Editing a nanobody against ENY2

The target is ENY2, a transcription and mRNA export factor from Macrostomum lignano: MSSSDRNIDRKCDEVRSKIEAKLQASGEQDRIRRHIRAALNSSGWMDEVKSQCRDLIRAKGVEYCTVEEIVEAVLPQARERVPKELKQEVLDLLWKFVDTHDIGLGDDC

The starting binder is a nanobody, numbered sequentially along its chain: QVQLVESGGGLVQPGGSLRLSCAASGISLFALPPGWYRQAPGKQRELVARSLGGGSPKYADSVKGRFTISRDNDKSTVYLQMNSLKPEDTAVYYCNIFYFEVLTFSFDFSWGQGTQVTVSS

The two are predicted to dock like this:
């Protein structure tokens, strides 16, 4: 990776930090987090994730499982099971936020 | 895991056109405006075009009026239409996606592997 690539990565990190700070300061971060949590709970997502965790522990034995190993094994499927409608809904909210607050992403990243 | 696949590059004569595509997998959609960058031999990687939410896309001065960025959210694909190509447009073109992960509530970046565009008579 060239020095030019590291400069671009730093600029992208600055844009990420700016968005996160504005989301937090506006209260929109908390609002979106609550929406995600409610939607995942109502979709049955948590129950499916718990079932996958139990199956993994049963297969490997509790004495051979660490939290990190369970997360690594379960996380890809947990991501796949997030409802597509929820992903789209959250993306629409974030896009509107970025647009409304004129964050200026084009120059920085 | 996010994966990006660029396509559409190749060899073209000056004045010709190419359409680059960047298809994303492993995520549902782009969180923030995607962009195209390019790197010519011996030069730094530079922004070519970036889609903006409600505003006009941003373009490098050297490509304004000739290149057009667009996207299709249903296909998770970003496009770069390149018209009136010049030898100085010769470079490896990279797409960049600034995406959002719902479960961790976090933003991150991903780059494609690049597609070669060569403009020569």
């Amino acid at each position: 990776m060239s020095s030019s690539d590291r400069n671009i990565d730093r600029k992208c990190d600055e844009v990420r930090s700016k968005i996160e700070a504005k989301l937090q300061a506006s209260g929109e971060q908390d609002r979106i987090r609550r929406h995600i949590r409610a939607a995942l709970n109502s979709s049955g997502w948590m129950d499916e994730v718990k079932s996958q965790c139990r199956d993994l522990i049963r297969a490997k034995g509790v004495e051979y499982c660490t939290v990190e190993e369970i997360v690594e094994a379960v996380l890809p499927q947990a991501r796949e099971r997030v409802p597509k409608e929820l992903k789209q809904e959250v993306l629409d909210l974030l896009w509107k936020f970025v647009d409304t607050h004129d964050i200026g992403l084009g120059d920085d990243c | 895991q996010v994966q990006l696949v660029e396509s559409g590059g190749g060899l073209v004569q000056p004045g010709g056109s190419l359409r680059l595509s960047c298809a994303a997998s492993g995520i549902s959609l782009f969180a923030l405006p995607p962009g195209w960058y390019r790197q010519a031999p011996g030069k730094q990687r530079e922004l070519v075009a970036r889609s903006l939410g409600g505003g006009s896309p941003k373009y490098a001065d050297s490509v304004k009026g000739r290149f057009t960025i667009s996207r299709d959210n249903d296909k998770s694909t970003v496009y770069l239409q390149m018209n009136s190509l010049k030898p100085e447009d010769t470079a490896v073109y990279y797409c960049n996606i600034f995406y959002f992960e719902v479960l961790t509530f976090s933003f991150d970046f991903s780059w494609g592997q690049g597609t070669q565009v060569t403009v020569s008579s």

The site is mostly helical. The binder's CDR3 lies across hydrophobic target residues, including I19, I36, W45 and L94, with target R16 and R79 alongside. CDR1 meets target L91, W95 and V98, while CDR2 and the framework reach the target's tail, L105 to C109. All structures and outcomes here are computed, and no affinity has been measured. Each candidate is made from, and compared with, the best design so far, called the baseline.

For L29->Q with L103->S, predicted binding is far lower. In the baseline, CDR1's L29 rests on target L91, and CDR3's L103 sits among target W45, A78, R79 and V82. The candidate cannot be placed reliably, so its contacts are unknown. Losing hydrophobic contact is a plausible cause, though either edit could be responsible.

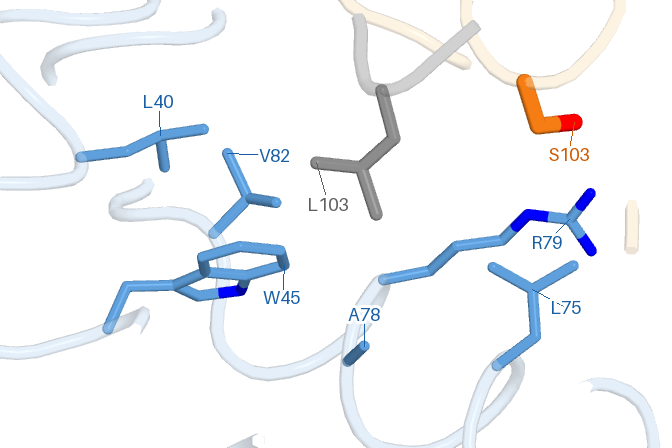
L103->S, overlaid on the baseline's pose near target W45, A78, R79 and V82, with the old side chain gray, the new one orange and target residues blue. Here and below, any dashes link polar atoms that lie close in one sampled model; only those that persist from model to model count as bonds in the text.

With F98->E and E101->D in CDR3, the binder is expected to bind more weakly. F98 covers target V15 and R16, whereas glutamate only grazes R16, and binder D108 loses its salt bridge to that arginine. D101 preserves the bridge to target R79, so suspicion falls mainly on position 98.

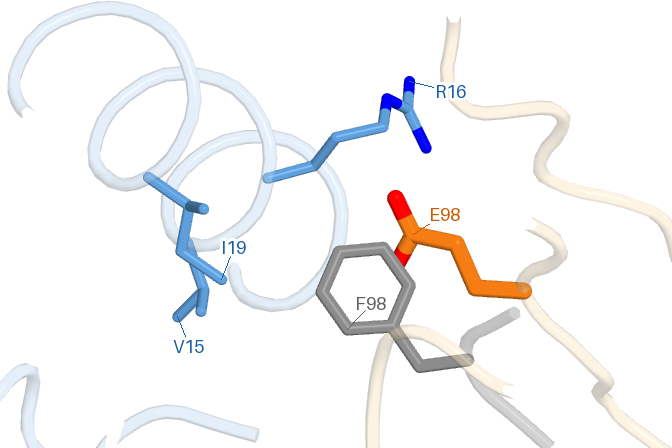
F98->E beside target V15, R16 and I19.

Following G53->D and E101->R, the binder is predicted to hold about as tightly as the baseline. In CDR2, aspartate leans on target W95, which glycine hardly reaches. R101 still touches target R79, but like charges replace the salt bridge. Either that bridge contributes little or the edits offset each other.

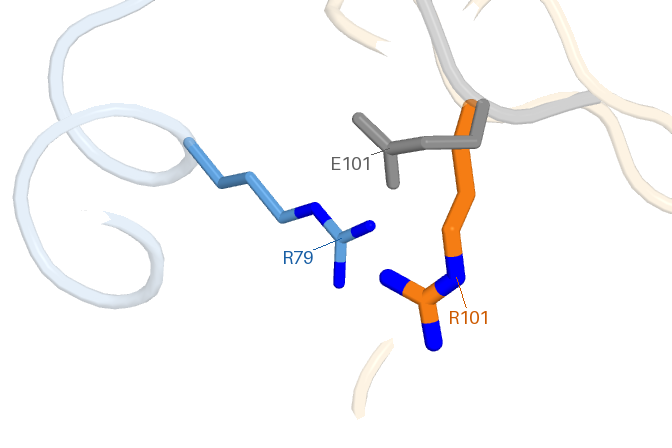
E101->R beside target R79.

The CDR1 pair S28->Y and L32->H is likely neutral for binding. Tyrosine lies against target K87, which serine only brushes. Histidine trades leucine's contacts with target I19, V98 and L105 for target L91, so gains may balance losses.

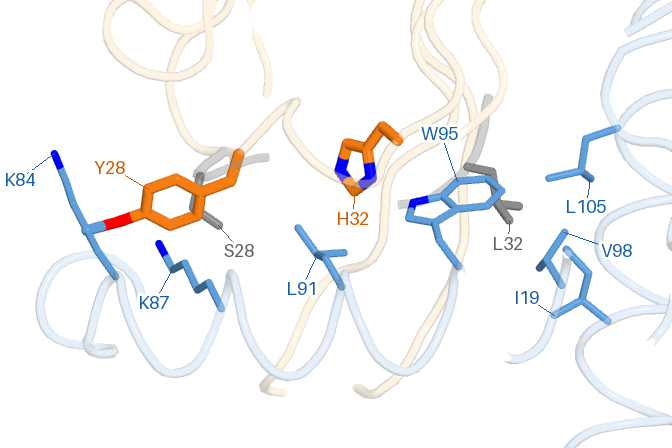
L32->H and S28->Y near target I19, K87, L91, V98 and L105.

For S28->I with G53->P, modelled binding is higher. Both original residues make only glancing contact. Isoleucine reaches target K87, V90 and L91, while proline settles against target W95, V98 and L105. Added nonpolar surface suits these patches, and proline may also stiffen CDR2, but the credit cannot be divided. This candidate becomes the baseline.

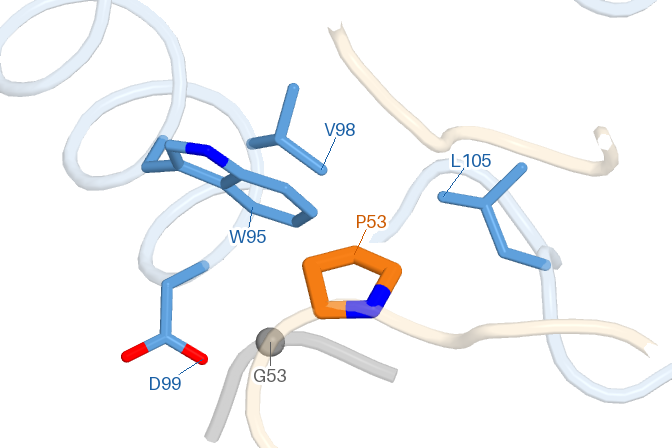
G53->P near target W95, V98, D99 and L105.

Carrying F105->E and F107->W in CDR3, the binder is predicted to bind more weakly. F105 lies along target Q29, I32, R33 and I36. Glutamate forms salt bridges with target R33 and R37 but abandons the others. Tryptophan keeps F107's contacts with target R16, I19, E20, L23 and L94, and adds a backbone hydrogen bond to E20. The new polar bonds apparently fail to repay the lost hydrophobic contact or the cost of a larger ring.

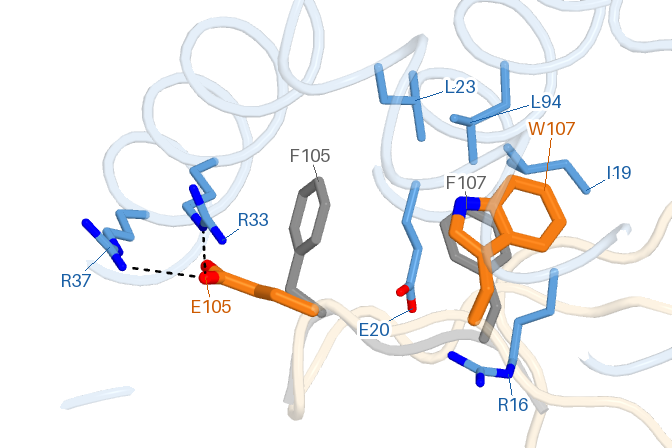
F107->W and F105->E near target R16, I19, E20, L23, R33 and R37.

After F105->L and F109->Y, predicted binding is about as tight as before. Leucine retains only target R33 from F105's neighbors. At CDR3 position 109, tyrosine keeps phenylalanine's contact with target C12, reaches D13 and R16, and hydrogen-bonds to D13 and the backbone of D9. These gains may compensate for the smaller side chain at 105.

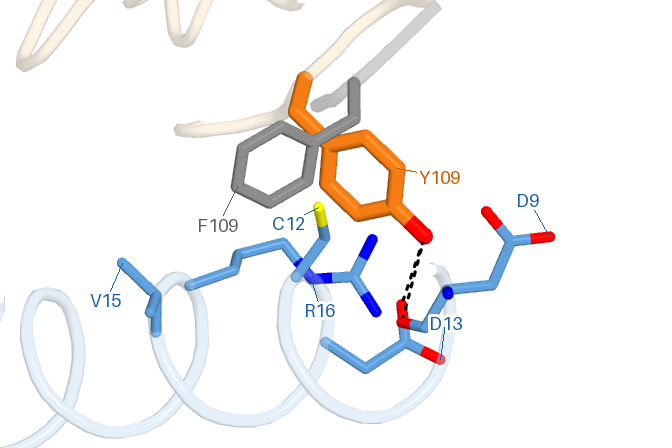
F109->Y near target D9, C12, D13 and R16.

L32->N is likely detrimental to binding. Leucine touches target I19, V98 and L105, while asparagine keeps only L105. A small amide probably suits this hydrophobic patch poorly. The histidine tried earlier also leaves the patch, but finds target L91 and comes with a second edit.

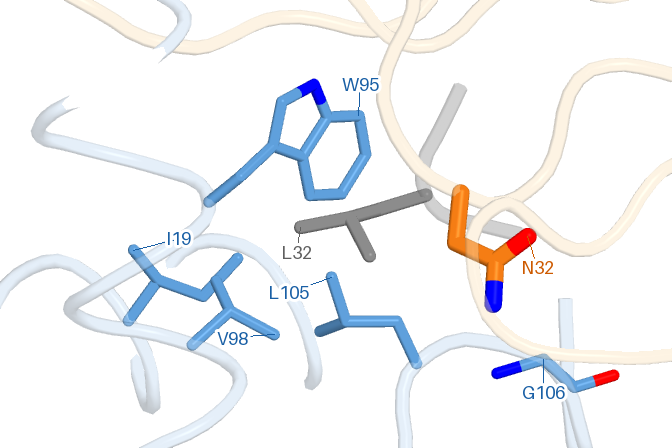
L32->N near target I19, W95, V98 and L105.

For P33->V with F98->I, computed binding is steady. In CDR1, proline now just skims target C12, whereas valine rests on target L105. Isoleucine exchanges F98's current partners, target R16 and I19, for V15 and C109. Nonpolar contact seems to be redistributed without net benefit.

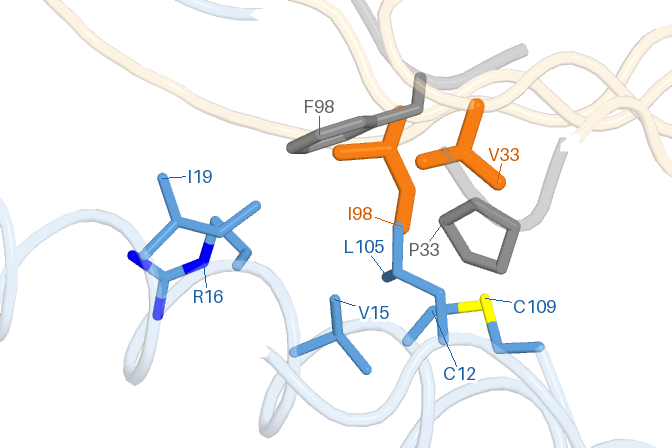
F98->I and P33->V near target C12, V15, R16, I19, L105 and C109.

With F98->W and S106->R in CDR3, the binder is expected to bind more strongly. Tryptophan gives up target I19 but spans C12, V15, R16 and C109, linking a helix to the tail. Framework contacts shift too, with binder Y37 and L47 meeting target D108 and D107. Neither residue at 106 keeps a consistent target contact, so the broader ring is the likelier contributor, although it is not tested alone. Both edits enter the baseline.

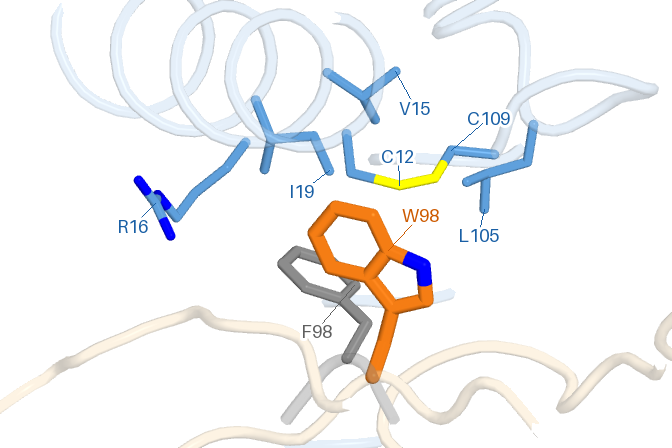
F98->W near target C12, V15, R16, I19, L105 and C109.

Following L103->E, the binder is predicted to hold less tightly. Glutamate gains a salt bridge to target R79 and still touches V82, but loses leucine's contacts with target W45 and A78. A charge seems a poor exchange for filling this pocket, especially as binder E101 already pairs with R79.

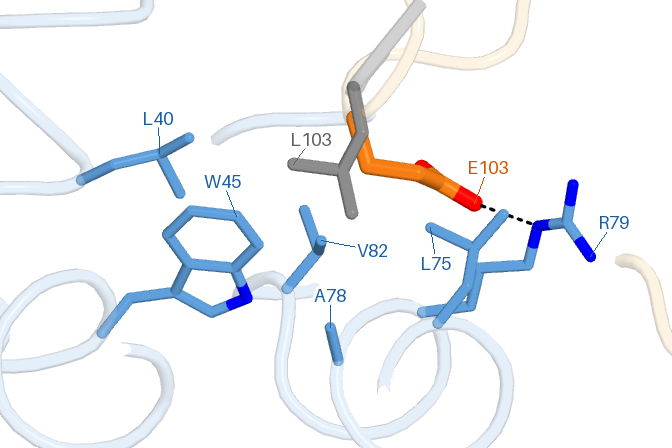
L103->E near target W45, A78, R79 and V82.

F107->S is likely to weaken binding. In this baseline, F107's main partner is target I19. Serine loses it and hydrogen-bonds to target E20 instead, which suggests that covering I19 is worth more than that bond.

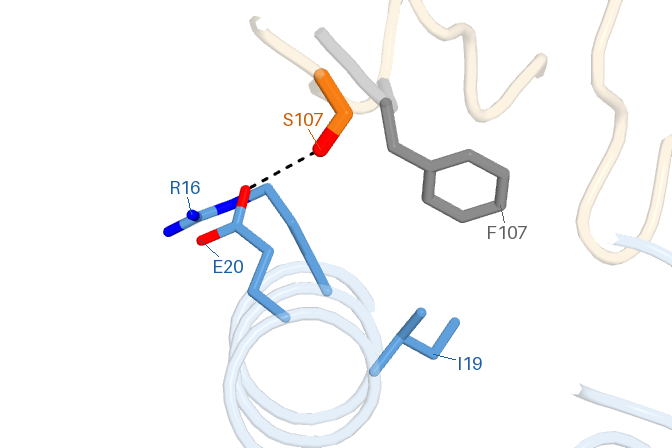
F107->S beside target R16, I19 and E20.

For I28->V with T104->N, modelled binding is essentially unchanged. I28 no longer holds a lasting target contact, and valine makes none either. At CDR3 position 104, threonine and asparagine both just graze target R79. Such peripheral positions plausibly tolerate modest changes.

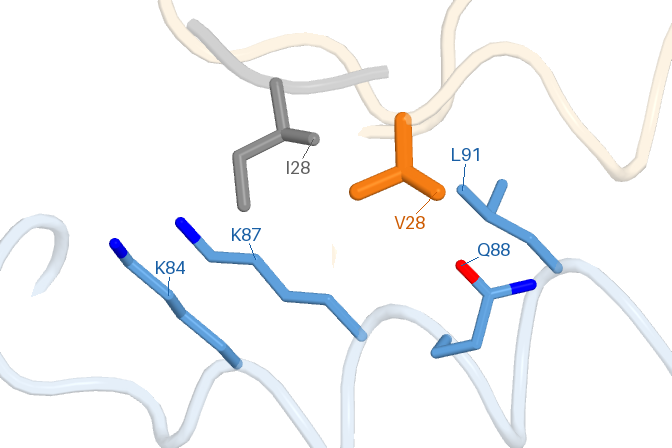
I28->V near target K84, K87, Q88 and L91.

With I28->V and L103->F, the binder is predicted to bind more weakly. V28 only brushes target K87, and it appears harmless in the previous candidate, which points to position 103. Phenylalanine keeps leucine's partners and adds target L75, while binder V102 loses target V82. The ring may be too bulky, but the contacts alone do not explain the decline.

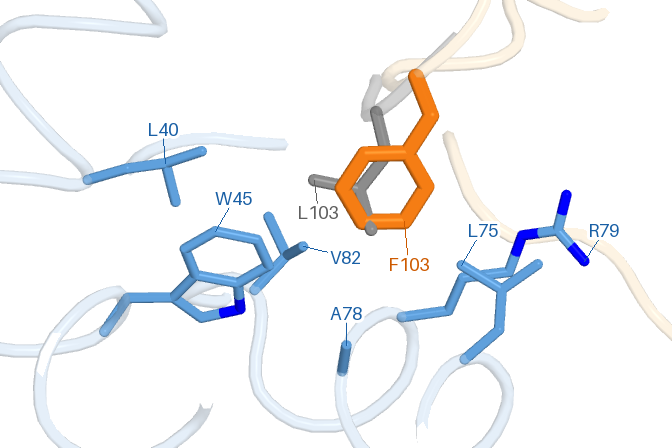
L103->F near target W45, L75, A78, R79 and V82.

After K58->N and F107->E, the binder is expected to hold far less tightly. CDR2's K58 loses its salt bridge to target D107, which asparagine scarcely reaches. E107 leaves target I19 and puts a negative charge near target E20. Both lost attraction and new repulsion could contribute.

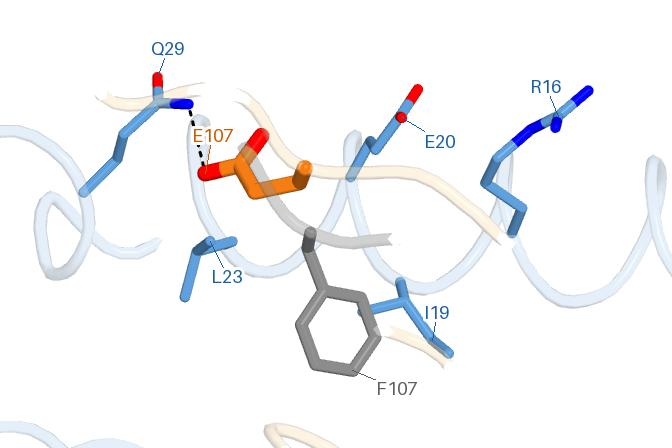
F107->E near target R16, I19, E20, L23 and Q29.

F107->L is likely beneficial for binding. Leucine keeps phenylalanine's contact with target I19, while binder L29 and F100 both gain target L91. A smaller hydrophobic side chain may let the loops seat better while still covering I19. This edit is kept.

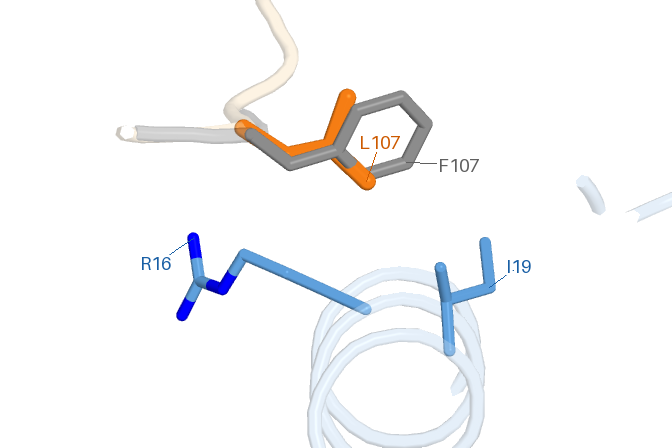
F107->L beside target R16 and I19.

The best design carries S28->I, G53->P, F98->W, S106->R and F107->L, and its predicted binding is far better than the starting nanobody's, with a confidently modelled interface: QVQLVESGGGLVQPGGSLRLSCAASGIILFALPPGWYRQAPGKQRELVARSLPGGSPKYADSVKGRFTISRDNDKSTVYLQMNSLKPEDTAVYYCNIWYFEVLTFRLDFSWGQGTQVTVSS

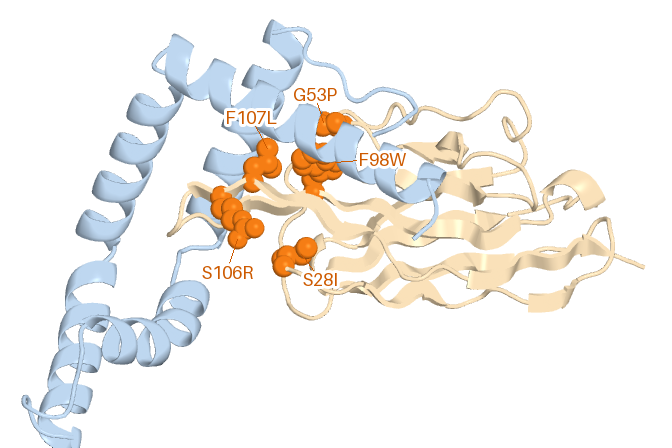
The final complex, with the target pale blue, the binder pale orange and side chains that differ from the start shown as orange spheres.

For this target, the predictions favor well-fitted hydrophobic side chains, above all in CDR3. The clearest preferences are for leucine at binder position 103, beside target W45 and A78, and at 107, over target I19. Leucine also suits 32, near target V98 and L105. With less certainty, because their edits come in pairs, the predictions favor tryptophan at 98 across target C12, V15 and R16, phenylalanine at 105 along target I32 and I36, and proline at 53 against target W95.

Salt bridges from binder K58, E101 and D108 to target D107, R79 and R16 accompany these contacts, though the one from E101 may be dispensable. The predictions argue against small polar or acidic replacements at the main hydrophobic positions, even when they add a hydrogen bond or salt bridge, and against a negative charge near target E20. Extra bulk also needs care, since leucine fares better than phenylalanine at both 103 and 107.